The target was a halobacterial output domain-containing protein from Natronomonas, possibly a single domain of it. The site was a mostly helical and looped surface, and the binder was a 63-residue minibinder.

Target sequence: MPERDLITATDETNVVRAQYEWSSTDPSTAVIEAVSAVVEREPTKIEPLYSTIDPDALNAAIRSGSDAATTVSFPFAGRRVTVHGTGEIAVRSGTQNFE

Starting binder: SITEKELIEFRMELMKKNGIPDEGAGRRLAEKVAKELMSENLSDEEKKEAVKDFLREQFGVNV

Computed backbone of the complex, before any changes:
């Protein structure tokens, strides 16, 4: 199982992680910043975050889960984005095709 | 004409008015957006409207 490297090897080599403090930063803002940096596109040129996930719902889910166990994962701008209650955002390069 | 700093503060003030208080990542994102808009052939009013459009599209706020 660990030698199965279809998505894992790609994800491991192309994952960008960024650390934030949710007490002072909205997760939705952090997602836009992190993804803009990863895709190397101007923030006004990437797709609207609102089209893939409700930013208010994302923020509420992360902040209401004061335990670090909460995670929210969704596609955005052609990447898989995972937001952790711990303060981490992980942006994977390209969504793998599940076909 | 509007400066890059003024455009950043315009965005930050709109975010605060809409309950999006973010000094770190919010300011960094505002700086990136402002730099982008300053490099385009836009009037002051077009730059301000682009900031509003960005907030509407990314955050679903009514500005």
């Amino acid at each position: 199982m660990p030698e199965r490297d279809l998505i894992t090897a790609t994800d491991e080599t192309n994952v960008v992680r960024a650390q934030y403090e949710w007490s002072s930063t909205d997760p939705s803002t952090a997602v836009i910043e992190a993804v803009s940096a990863v895709v190397e596109r101007e923030p006004t040129k990437i797709e609207p975050l609102y089209s893939t996930i409700d930013p208010d719902a994302l923020n509420a889910a992360i902040r209401s889960g004061s335990d670090a166990a909460t995670t929210v994962s969704f596609p955005f701008a052609g990447r898989r984005v995972t937001v952790h209650g711990t303060g981490e955002i992980a942006v994977r390069s390209g969504t793998q095709n599940f076909e | 004409s509007i400066t890059e700093k003024e455009l950043i503060e315009f965005r930050m003030e709109l975010m605060k008015k809409n309950g999006i208080p973010d000094e770190g990542a919010g300011r960094r994102l505002a700086e990136k957006v402002a730099k982008e808009l300053m490099s385009e052939n836009l009037s002051d009013e077009e730059k301000k409207e682009a900031v509003k459009d960005f907030l509407r599209e990314q955050f679903g706020v009514n500005v």

The binder's second and third helices lay across target T29, I32 and E33 and the loop from E42 to P48. Nothing was measured in a lab: the structures and every effect described here were computed.

The first round changed L to W at position 29, in the binder's second helix, and gave a predicted loss. Leucine had packed against target I32 and P43, whereas the tryptophan variant had no reliable pose. The large, rigid ring may not have fitted between them.

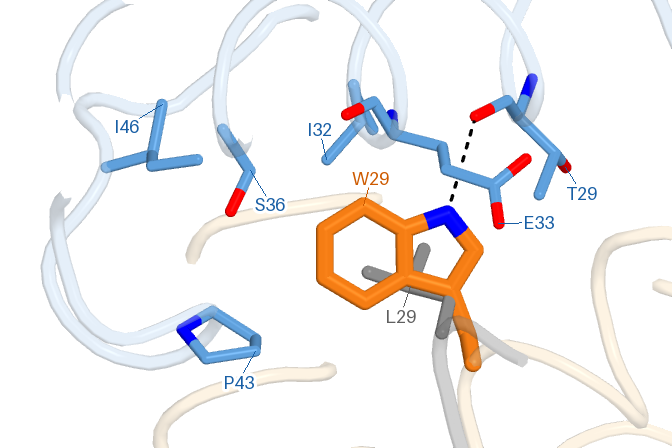
L to W at position 29 near target I32 and P43, with the old side chain gray, the new one orange and target residues blue. Throughout, dashed lines are the polar contacts of just the one model drawn; only those that persist from model to model count as bonds in the text.

Round two paired F to Y at position 54 with Q to F at position 58, both in the third helix. The variant was predicted to bind more weakly. F54 had rested on target P43 and T44, while Q58 touched target I32 and P48 and hydrogen bonded to the backbone of E47 and L49. Phenylalanine cannot make those side-chain bonds, though either mutation could have left the pose uncertain.

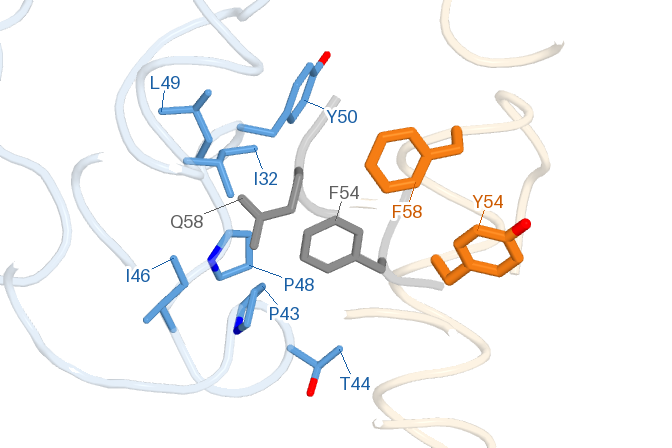
F to Y at position 54 and Q to F at position 58, overlaid on the earlier pose near target P43, T44 and P48.

Round three made Q to I at position 58 alone, for a large predicted loss. The model could no longer place the binder with confidence. Isoleucine offers a greasy surface but no amide, suggesting that glutamine's bonds to the target backbone mattered.

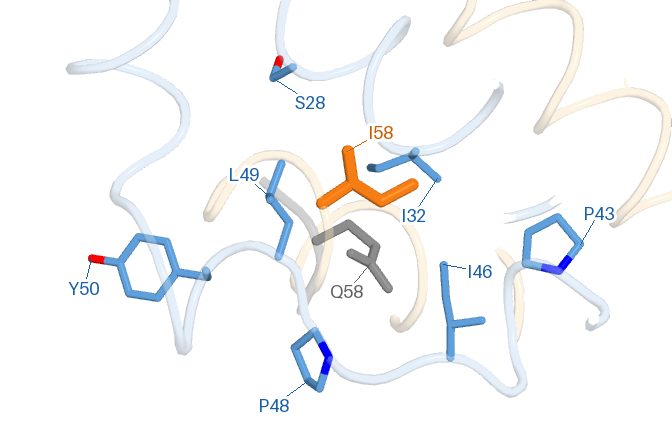
Q to I at position 58, overlaid on the earlier pose near target I32, P48 and L49.

In round four, E to R at position 36 and F to M at position 54 were computed to be strongly unfavorable. Binder E36, in the second helix, had hydrogen bonded to target T44 and formed a salt bridge with K45, despite lying near the acidic E42. No dependable pose remained. Arginine might repel K45, but the simultaneous loss of the ring at 54 blurred the cause.

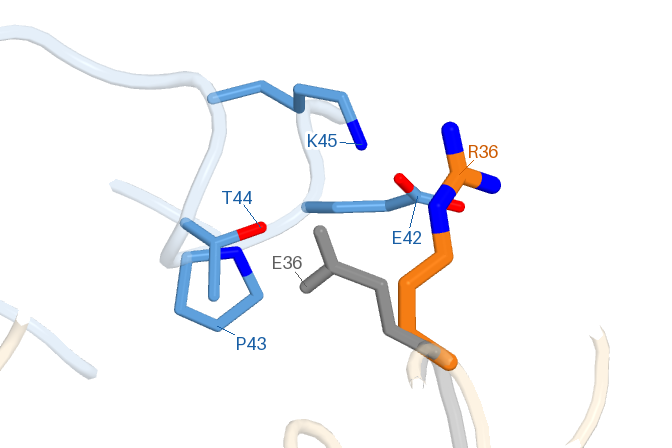
E to R at position 36, overlaid on the earlier pose near target E42, T44 and K45.

Round five changed L to Y at position 29, and predicted affinity was much lower. Leucine's packing on target I32 and P43 gave way to an uncertain pose, as with tryptophan, again hinting that an aromatic ring fitted poorly there.

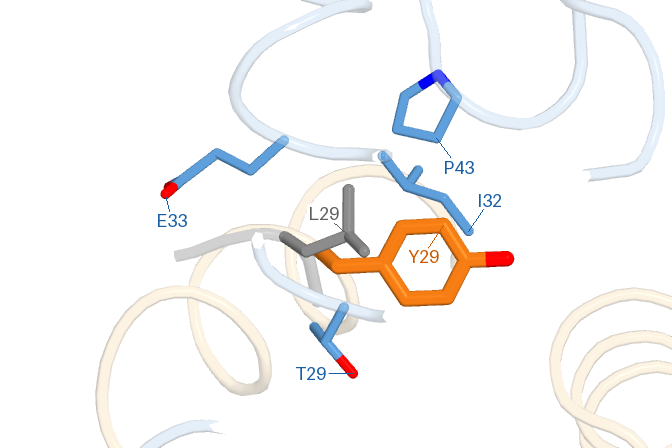
L to Y at position 29 beside target I32 and P43.

Round six combined P to N at position 21 with F to K at position 54, and was predicted to weaken binding sharply. Binder P21, in a loop, had no steady target contact. Putting a charge where F54 had covered target P43 and T44 was the likelier reason the pose became unreliable, although this was not isolated.

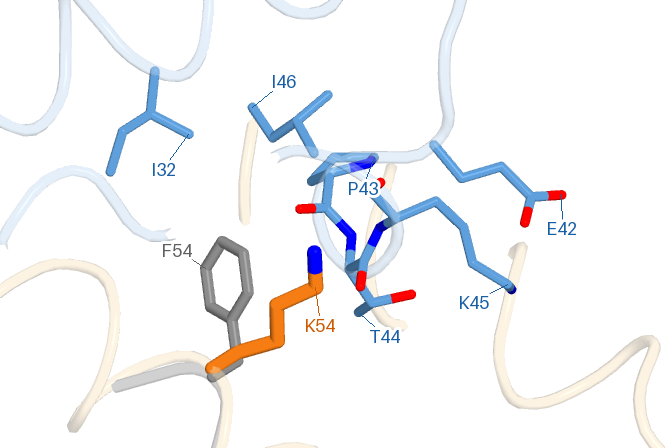
F to K at position 54, overlaid on the earlier pose near target P43 and T44.

In round seven, R to E at position 28 and F to S at position 59 brought a large predicted loss and no trustworthy pose. Binder R28, in the second helix, had formed a salt bridge with target E33, which glutamate would probably repel. F59, in the third helix, had packed on target S28, T29 and I32, a surface serine would cover poorly. Either could have contributed.

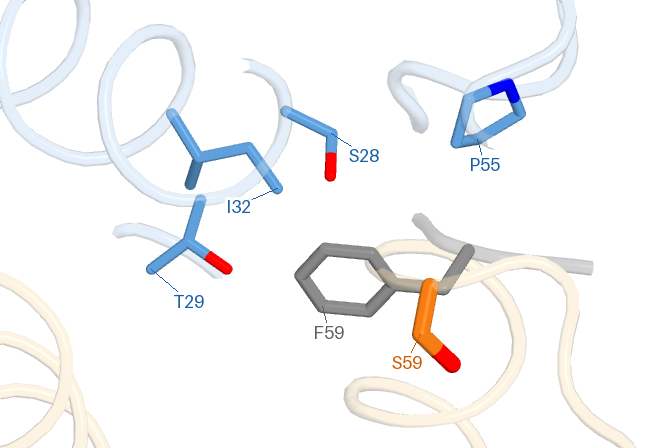
F to S at position 59 near target S28, T29 and I32.

Round eight changed F to N at position 59 and gave a predicted gain. Asparagine traded the ring's packing for hydrogen bonds to target S28 and T29, whose hydroxyls plausibly suited an amide. Binder P21 also settled against target S24, T25 and D26, while binder V33 lost touch with P43. This became the best design so far.

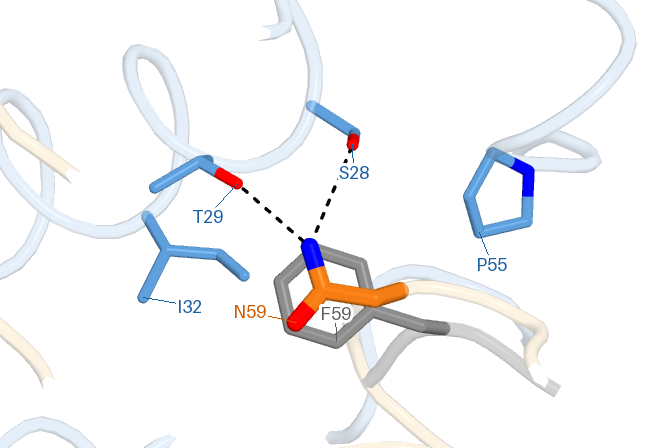
F to N at position 59 beside target S28 and T29.

Round nine added G to P at position 19 and E to W at position 40, both in binder loops. The pair was computed to be highly unfavorable. G19 had no steady target contact, while E40 lay near target E42 and paired with K45. A stiffened loop or the lost salt bridge could explain why the binder was no longer placed reliably.

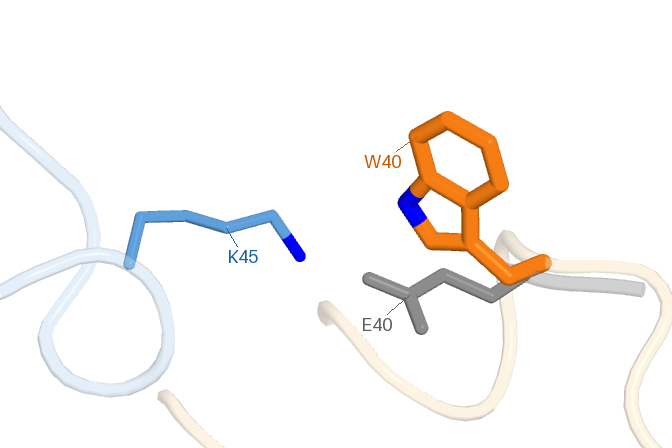
E to W at position 40, overlaid on the earlier pose near target K45.

With I to E at position 20 and E to K at position 36, round ten was predicted to bind far more weakly. The binder's loop residue I20 had only grazed target D26 and T29, and E36 had hydrogen bonded to T44. The new pose was unresolved, but each mutation may have brought like charges together, near target D26 and K45 respectively.

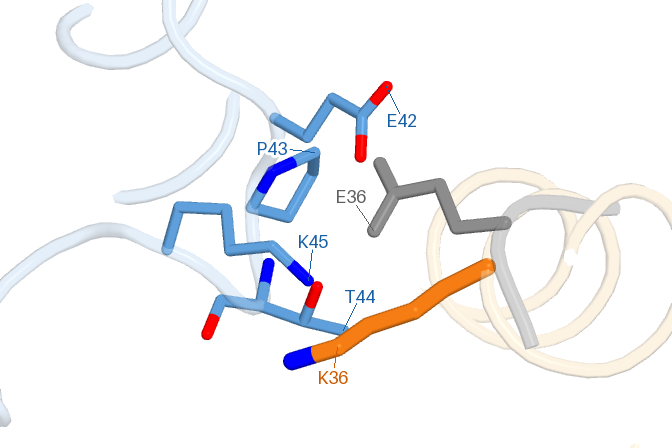
E to K at position 36, overlaid on the earlier pose near target E42, T44 and K45.

Round eleven changed N to D at position 59, leaving predicted affinity about the same. Aspartate kept the hydrogen bonds to target S28 and T29, and its closeness to the acidic D26 had no evident net cost. Asparagine was retained.

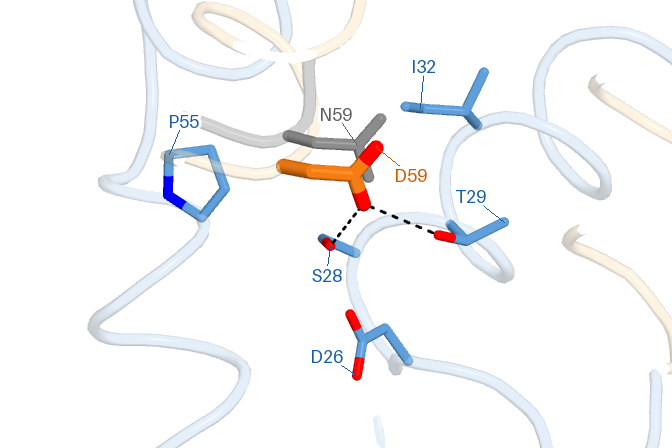
N to D at position 59 near target D26, S28 and T29.

In round twelve, E to Q at position 57, in the third helix, was computed to be neutral and was not kept. Both residues packed on target P48 and made a backbone-to-backbone hydrogen bond with Y50, neither of which needs a charge.

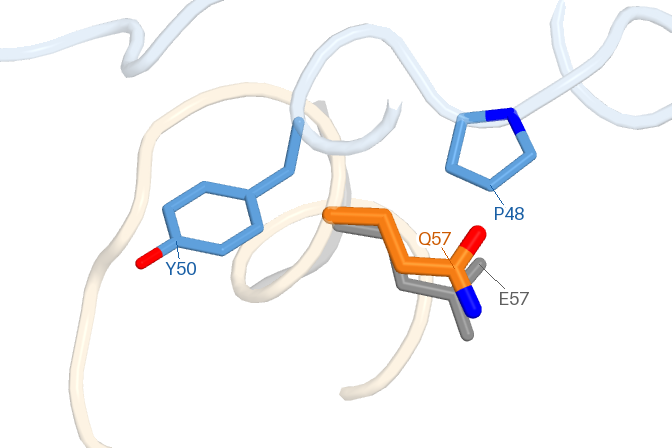
E to Q at position 57 beside target P48 and Y50.

Round thirteen combined R to F at position 11 with P to K at position 21, for a large predicted gain. Position 11, in the first helix, had no steady target contact before or after. K21 kept proline's packing on target S24, T25 and D26, reached S23, and made a backbone hydrogen bond to D26, despite approaching the positive R63. Lysine has the backbone NH that proline lacks, which may have helped, but neither mutation was tested alone. Binder V33 regained target P43, while N59 lost its bonds to S28 and T29. Both mutations entered the best design so far.

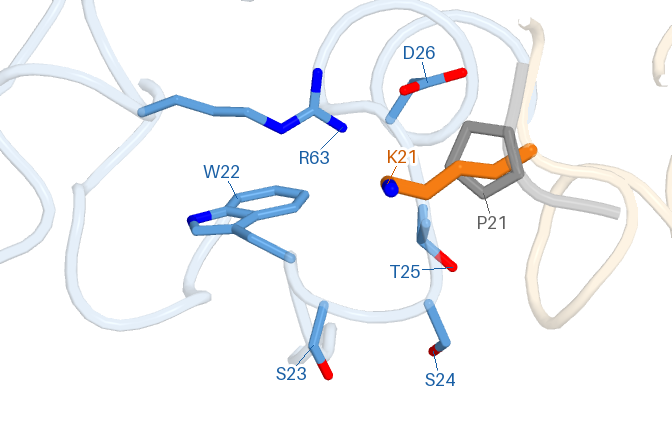
P to K at position 21 near target S23, S24, T25, D26 and R63.

Round fourteen changed L to F at position 29 and was predicted to weaken binding greatly. Leucine had been nestled among target T29, I32, E33 and P43, and phenylalanine yielded no convincing pose. Since all the aromatic replacements fared poorly, ring shape seemed a better explanation than size alone.

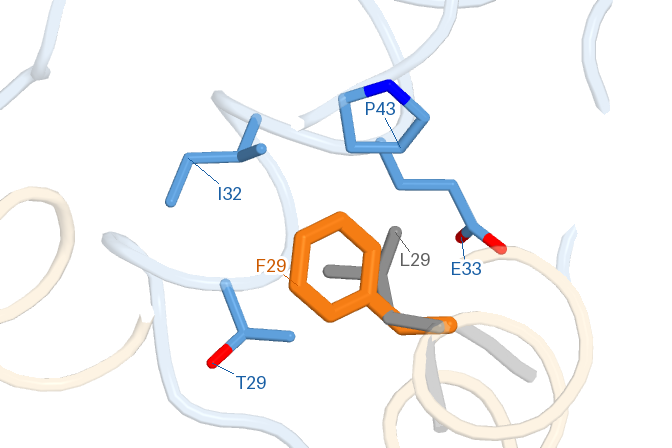
L to F at position 29 among target T29, I32, E33 and P43.

In round fifteen, N to F at position 59 was predicted to strengthen binding. Asparagine had by then only brushed target S28, P55 and D56, and phenylalanine restored packing on S28, T29 and I32. Binder residues 57 and 58 gained backbone bonds with target Y50, while K21 lost S23. This reversal of round eight was kept, and suggested that asparagine's advantage had depended on hydrogen bonds that were now gone.

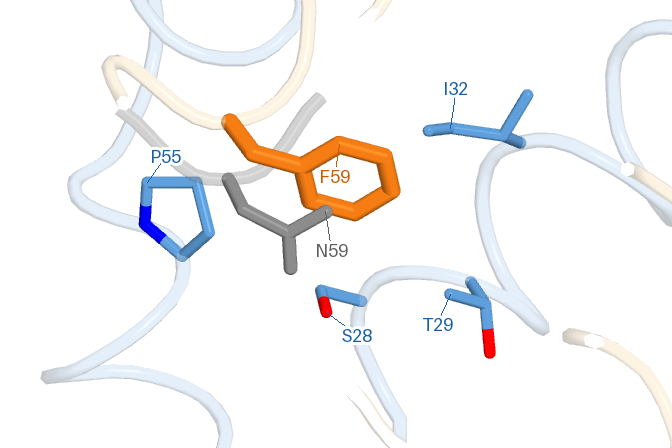
N to F at position 59 beside target S28, T29 and I32.

Round sixteen changed E to G at position 36, and predicted affinity was far lower. Glycine merely skimmed target E42, giving up the hydrogen bond to T44 and the salt bridge with K45. Binder K21 and A25 also lost their bonds to target D26 and T25. Glutamate's interactions apparently outweighed any repulsion from E42, though glycine may also have loosened the helix.

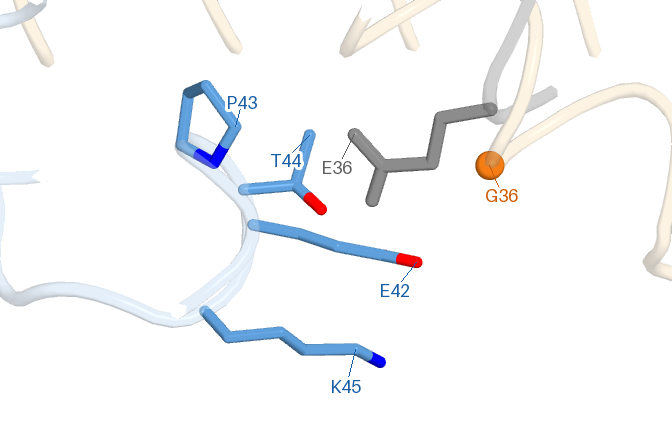
E to G at position 36 near target E42, T44 and K45.

The best design overall came from round fifteen. It differed from the start only by R to F at position 11 and P to K at position 21, yet was predicted to bind much more tightly, with a confidently modelled interface.

Final binder: SITEKELIEFFMELMKKNGIKDEGAGRRLAEKVAKELMSENLSDEEKKEAVKDFLREQFGVNV

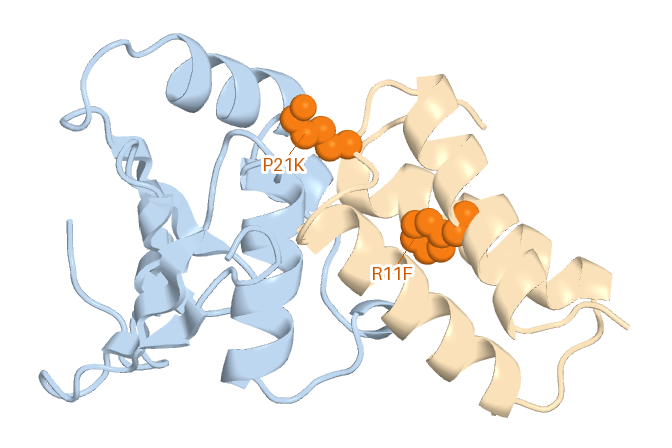
The whole final complex, with the target pale blue, the binder pale orange and side chains that differ from the start as orange spheres.

For this target, the predictions favored leucine at binder position 29 against target I32 and P43, glutamine at 58 bonding to the backbone of E47 and L49, and glutamate at 36 engaging T44 and K45. They disfavored aromatics at 29, isoleucine at 58 and glycine at 36. Position 59 depended on context: asparagine or aspartate served while bonded to target S28 and T29, but phenylalanine was preferred alongside binder F11 and K21, a pair favored together. Position 57 accepted glutamate or glutamine. Evidence from paired mutations more tentatively favored keeping binder F54 on target P43 and T44, R28 facing E33 and E40 facing K45, and avoiding a positive charge at 36.